Engineer: The target is a DUF1801 domain-containing protein from Nocardioides: MSPYTSVDEYVASFPTHVQIELQELRRAVRAAVPIAGERLRRGLPTFTTDGTDFLSVGVGEGHLRLEPLPRRADAELTDAMADFVEDDGLQLPLKKTPYALVGRVAARLATEAGAAPLH

The starting minibinder is: QSKSEEARERGRELIWEVFDEYNEEDISDAAAKDFRKFVEKYKDDPDMGWIVKKLQEVLANYEKKKKKKKQ

The predicted pose of the binder on its target:
């Protein structure tokens, strides 16, 4: 199979249940960051705001990995992430992915990357 | 919105049943009935389009395998 040229092609390379979770992750990020773009960076789906990468997603055995961690999360977000933090990222269970947390993390990362708020 | 989220969660549960309890391409007759019910209910819902498409792919494989068994 040829190297992937898009996030859609990357997602299509996985079994059906993984594809569904990746699509739900993309939906959660876009709901939180409506201006987000997507591209592949170093072979991984990467969300962008105004061309700036802010969140990369990987697929592992039984998990989704999100990088990087926000630099300045408030106490509430820090507590919500705590059970999933591993090194410089989040290890989220694939079967019961916490998409509300994904959205909050994505919004914080987009803000740190310099995304303009709508108001 | 919350109804759409509940429907997507139900669709994901159906797909995970295939992964967790069945070979991804070998679903039971009862599961196929549930999948057809879901597809019929949401086939015209644009928010459900790709989940419905994936369930239809599983159903198509189930029906193809049933034809081979009959022969």
């Amino acid at each position: 199979m040829s190297p992937y040229t898009s996030v859609d092609e990357y997602v299509a390379s996985f079994p059906t249940h993984v594809q569904i979770e990746l699509q739900e992750l993309r939906r959660a990020v876009r709901a939180a960051v409506p201006i987000a773009g997507e591209r592949l960076r170093r072979g991984l789906p990467t969300f962008t705001t105004d061309g700036t990468d802010f969140l990369s997603v990987g697929v592992g055995e039984g998990h989704l990995r999100l990088e990087p961690l926000p630099r300045r999360a408030d106490a509430e977000l820090t507590d919500a992430m705590a059970d999933f933090v591993e090194d410089d990222g989040l290890q989220l269970p694939l079967k019961k992915t916490p998409y509300a947390l994904v959205g909050r993390v994505a919004a914080r990362l987009a803000t740190e990357a310099g995304a303009a708020p709508l108001h | 919105q919350s109804k759409s989220e509940e429907a997507r969660e139900r669709g994901r549960e159906l797909i995970w049943e295939v992964f967790d309890e069945y070979n991804e391409e070998d679903i039971s007759d009862a599961a196929a009935k549930d999948f057809r019910k879901f597809v019929e209910k949401y086939k015209d819902d644009p928010d459900m389009g790709w989940i419905v498409k994936k369930l239809q792919e599983v159903l198509a494989n189930y029906e193809k395998k049933k034809k081979k068994k009959k022969q």

Analyst: Every structure and binding outcome here is a prediction, not a measurement.

Engineer: What does R8L do in the binder's first helix?

Analyst: It is predicted to weaken binding. Neither version can be placed reliably on the target, so contacts cannot say why. The starting design remains the current lead.

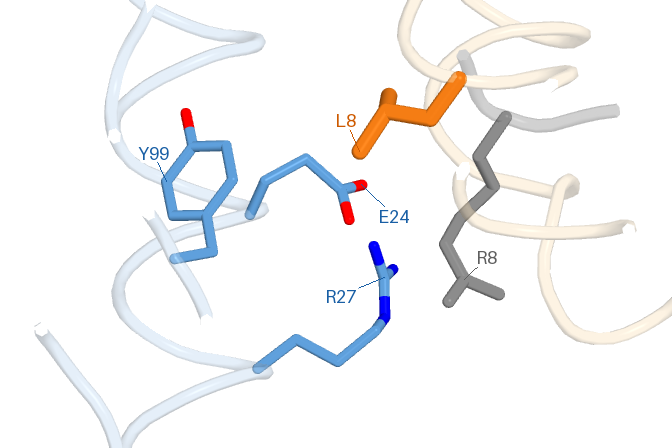
R8L is shown with the old side chain in gray, the new one in orange, and target E24, R27 and Y99 in blue. Only one of the repeated predictions is pictured each time, with dashes for its possible hydrogen bonds; the text follows the consensus of the predictions, so the two can differ.

Engineer: And D20E, further along that helix?

Analyst: It comes out ahead in the prediction and becomes the current lead. The binder now has a defined position, with its E20 forming a salt bridge to target K95. Glutamate's extra methylene may supply the necessary reach.

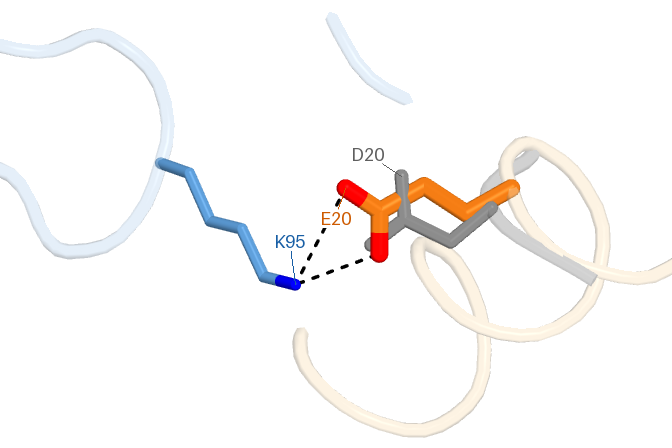
D20E is shown with target K95.

Engineer: What about F19V next door?

Analyst: This mutant is expected to be a weaker binder. Binder F19 rests against target H17, and with the smaller valine the placement becomes uncertain, suggesting that the ring helps seat this design.

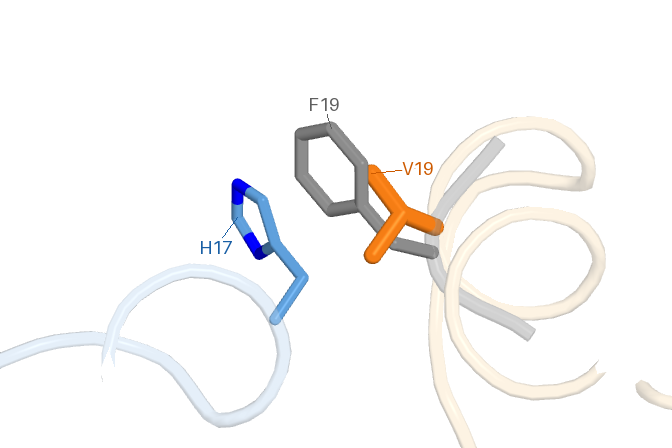
F19V appears with target H17.

Engineer: Suppose F19V comes with E24P in the binder's loop and W50F in its third helix.

Analyst: That comes out behind in the prediction. V19 keeps the contact with target H17, and F50 those with target Q19, I20 and Q23, while neither loop residue engages steadily. Binder K54 gains a hydrogen bond to target Q19 and contact with I20, but binder R12 loses its salt bridge to target E24, and binder I15 leaves target T16. The losses may outweigh the gains.

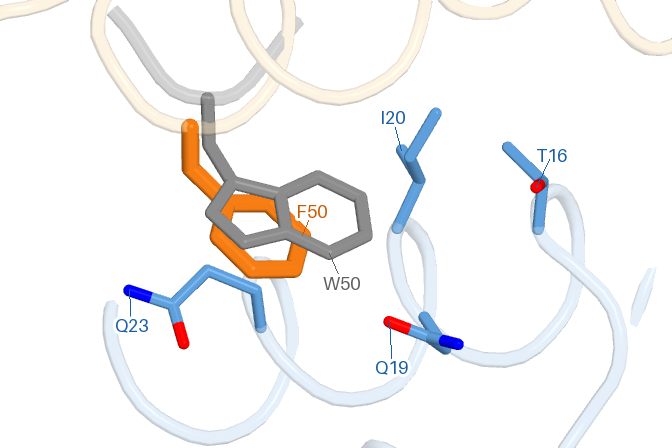
W50F is shown with target T16, Q19, I20 and Q23.

Engineer: How do R12S, D47Q and I51E fare?

Analyst: They are predicted to weaken binding greatly, leaving no reliable placement. Binder R12's salt bridges to target E21 and E24 go, as does binder D47's to target R27. I51E also puts a charge where the binder meets hydrophobic target I20. Any of these could contribute.

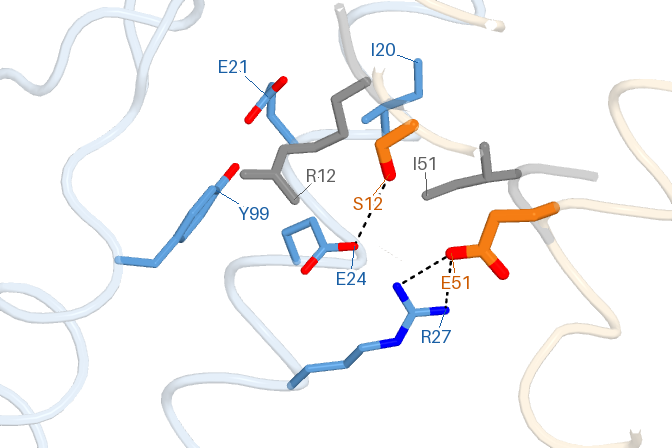
R12S and I51E appear with target I20, E21, E24, R27 and Y99.

Engineer: And I15M, F19M, I51M and K54D?

Analyst: This mutant is expected to be a much weaker binder, with no settled position. In the current lead, these residues cover target T16, H17 and I20. Flexible methionines and a short aspartate may fit that patch poorly.

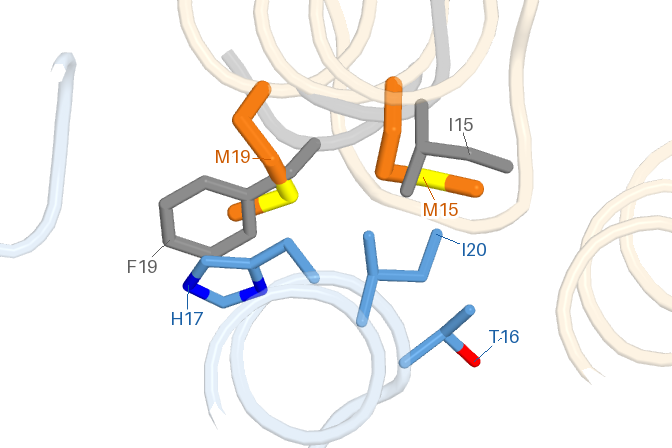
I15M and F19M are shown with target T16, H17 and I20.

Engineer: What about S4A and R10E together with F19V and W50F?

Analyst: They come out far ahead in the prediction, and all are carried forward. Binder positions 4 and 10 have no lasting target contact before or after, while V19 and F50 keep their predecessors' partners. Binder E24 now settles against target P15 and T16, hydrogen bonding to the T16 backbone, although binder I15 leaves target I20 and binder K54 leaves target T16. The earlier mutant with F19V and W50F has proline at 24, so this glutamate may matter, but no single edit can take the credit.

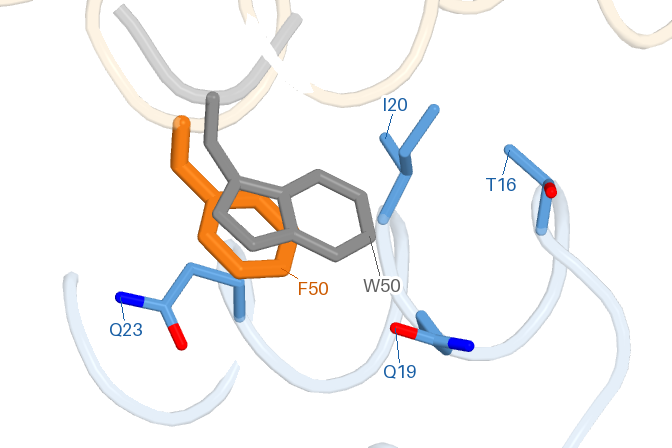
W50F appears with target T16, Q19, I20 and Q23.

Engineer: What does L55F do in the third helix?

Analyst: It is predicted to strengthen binding and joins the current lead. Leucine only grazes target I20, whereas phenylalanine lies against it, probably burying more of that hydrophobic side chain.

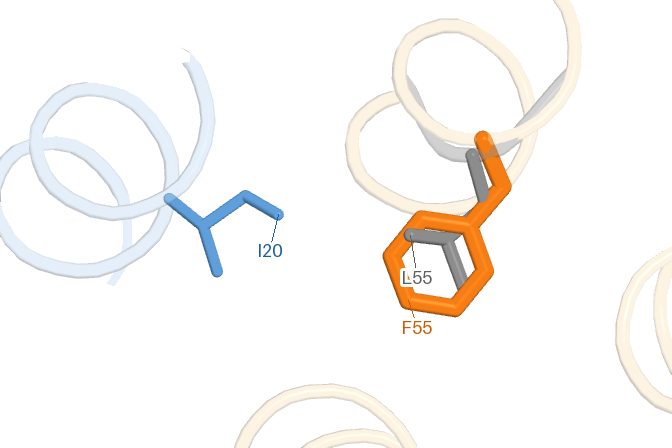
L55F is shown with target I20.

Engineer: How about R8Q, E20Y, E24D and D47E?

Analyst: That mutant falls far behind in the prediction. Binder Q8 makes a hydrogen bond to target E24 in place of a salt bridge, and binder Y20 loses target K95. Binder D24 keeps the loop's hydrogen bonds but leaves target P15. Binder R12's bridge to target E24 and binder F55's contact with target I20 also go. A new salt bridge from binder E47 to target R27 apparently cannot compensate.

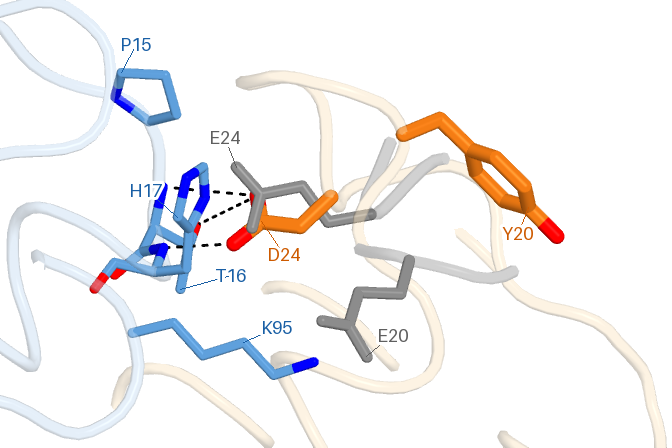
E24D and E20Y appear with target P15, T16, H17 and K95.

Engineer: And R12K alone?

Analyst: It is predicted to weaken binding. Lysine still touches target I20 and E24, but loses target Y99 and the salt bridges to E21 and E24. Binder K54 also leaves target I20. The charge is unchanged, so arginine's reach and broad guanidinium group probably matter.

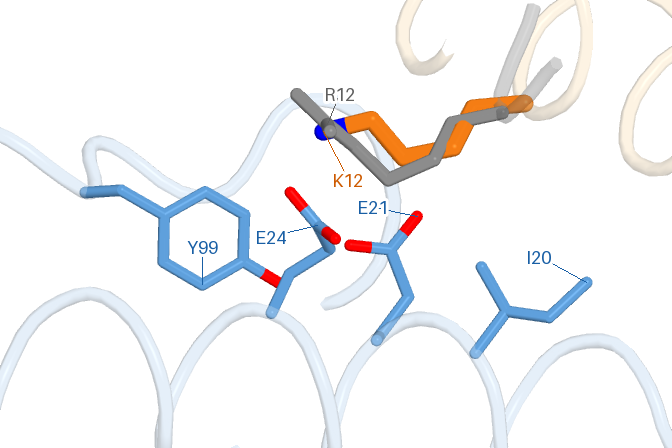
R12K is shown with target I20, E21, E24 and Y99.

Engineer: What happens with E25G in the loop?

Analyst: Predicted binding is about the same. Neither residue holds a contact with the target, and the current lead keeps E25.

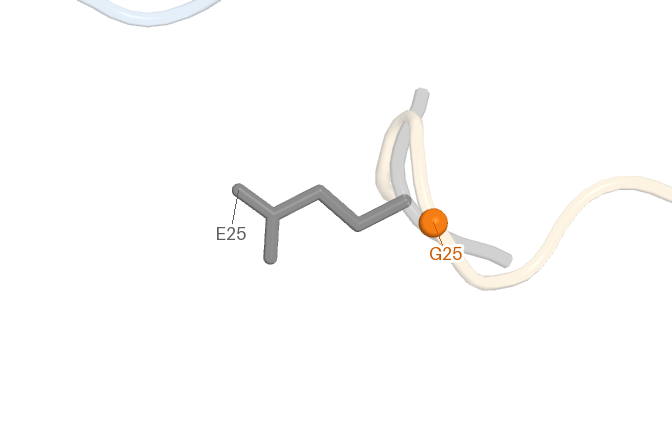
E25G is shown with no target residue close enough to draw.

Engineer: And E24R beside it?

Analyst: That is expected to be a weaker binder. Binder E24 nestles against target P15, T16 and H17, hydrogen bonding to the T16 and H17 backbone and the H17 side chain. Arginine keeps none of this, plausibly because the site needs a hydrogen bond acceptor.

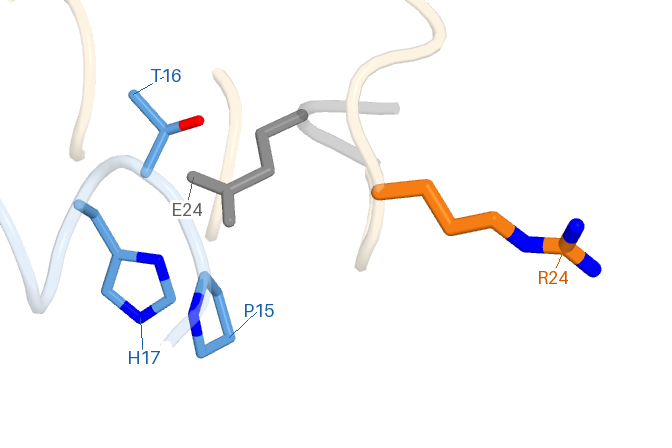
E24R appears with target P15, T16 and H17.

Engineer: What about R12K, V19L, E24M and F50L?

Analyst: They come out far behind in the prediction, with no dependable placement. R12K is already unfavorable alone, and E24M removes the loop's carboxylate. The leucines alter contacts with target H17, Q19, I20 and Q23, but their share is unclear.

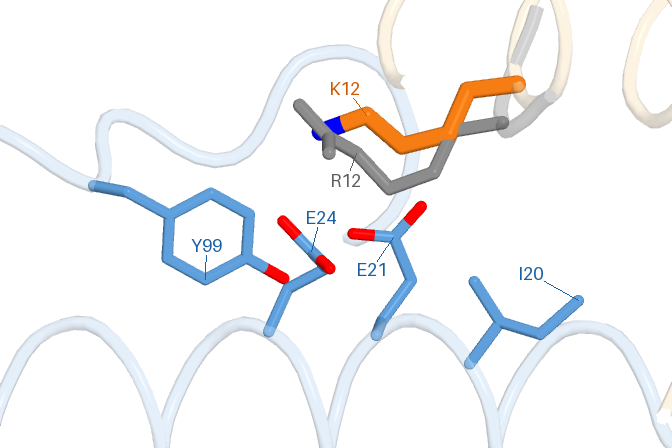
R12K appears with target I20, E21, E24 and Y99.

Engineer: How do E6R, D34E and K68A fare, one in each helix?

Analyst: This mutant is expected to be a stronger binder and becomes the current lead. None of these positions engages the target steadily before or after, so the contacts do not explain the gain.

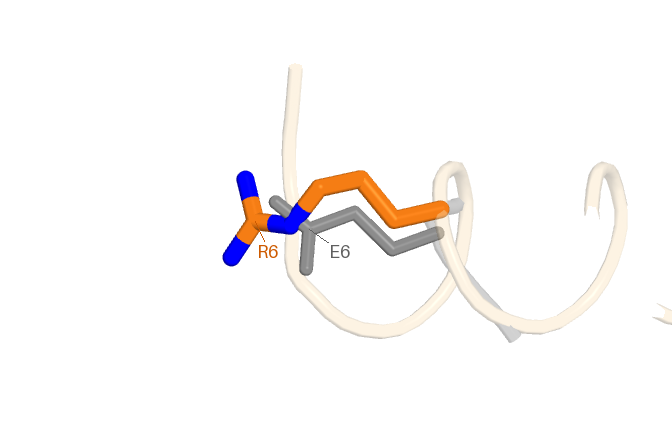
E6R is shown with no target residue near enough to draw.

Engineer: And R12P, I15L, E20D and F55M?

Analyst: They are predicted to weaken binding sharply, and the placement becomes uncertain. Proline removes binder R12's salt bridges and may distort the helix. E20D shortens the reach toward target K95, F55M takes the ring off target I20, and I15L reshapes a contact with target H17. Their effects cannot be separated.

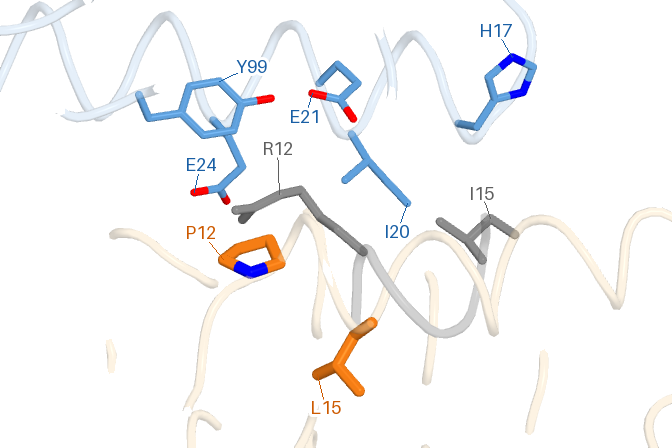
R12P and I15L are shown with target H17, I20, E21, E24 and Y99.

Engineer: What does E24R do now that the current lead carries E6R, D34E and K68A?

Analyst: It comes out far behind in the prediction. Arginine again gives up the loop's hold on target P15, T16 and H17, though the contacts do not explain why the penalty is larger here.

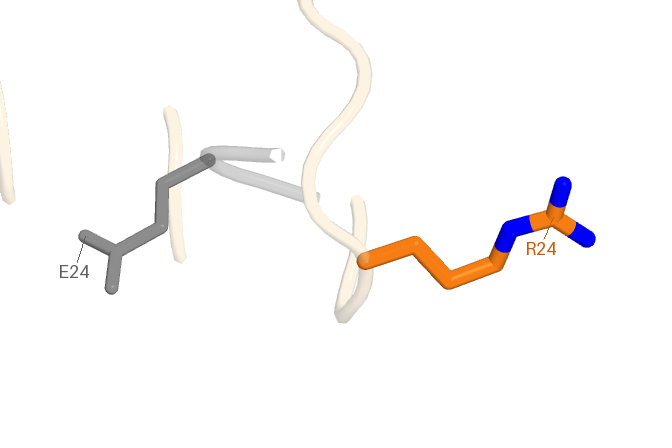
E24R is shown with the old binder laid onto the new pose and no target residue close enough to draw.

Engineer: What about R8Y, E20D, E24M and F50L?

Analyst: This mutant is expected to be a far weaker binder and cannot be placed reliably. It replaces the binder's salt bridge partners for target E24 and K95, its loop carboxylate, and its ring against target Q19, I20 and Q23. The losses probably add up.

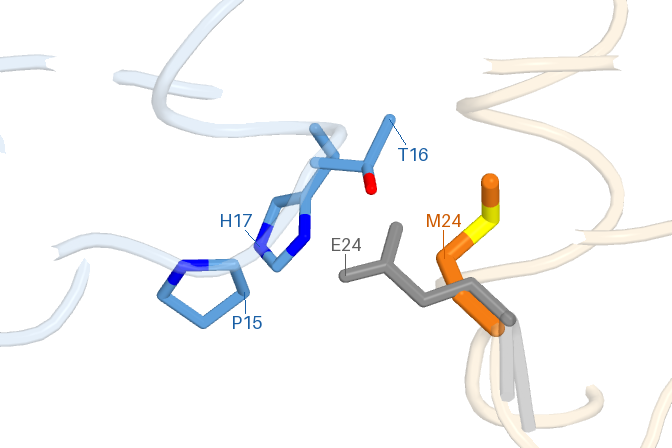
E24M appears with target P15, T16 and H17.

Engineer: Which design is best overall?

Analyst: The current lead, carrying S4A, E6R, R10E, F19V, D20E, D34E, W50F, L55F and K68A. Its interface is confidently modelled, and it is expected to be a much stronger binder than the start. Its sequence is: QSKAERAREEGRELIWEVVEEYNEEDISDAAAKEFRKFVEKYKDDPDMGFIVKKFQEVLANYEKKKKAKKQ

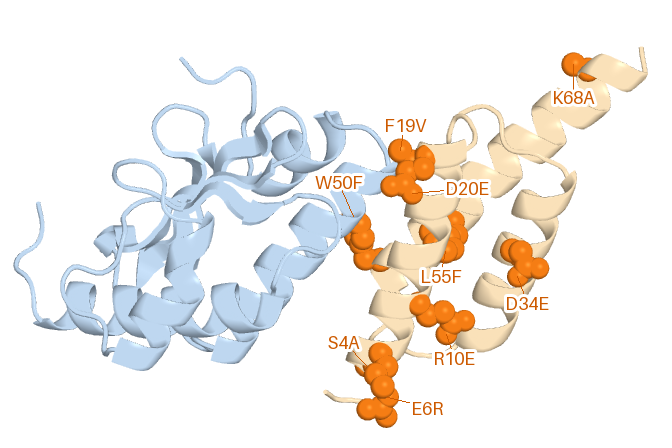
The final complex shows the target in pale blue and the binder in pale orange, with side chains that differ from the start as orange spheres.

Engineer: What does this target want from a binder?

Analyst: The predictions favor long charged side chains on the binder's first helix: R12 for target E21 and E24, E20 for target K95, and R8 for target E24. In the binder's loop, they favor glutamate at 24, hydrogen bonding to target T16 and H17.

They also favor hydrophobic cover for target I20 from binder F50, I51 and F55, with the clearest evidence for the ring at 55, while binder K54 hydrogen bonds to target Q19. Binder I15, W16 and V19 surround target H17, though W16 is never varied and valine at 19 comes out ahead only alongside other edits.

The predictions argue against lysine at binder position 12, aspartate at 20 and arginine at 24, and against replacing several of these polar anchors at once.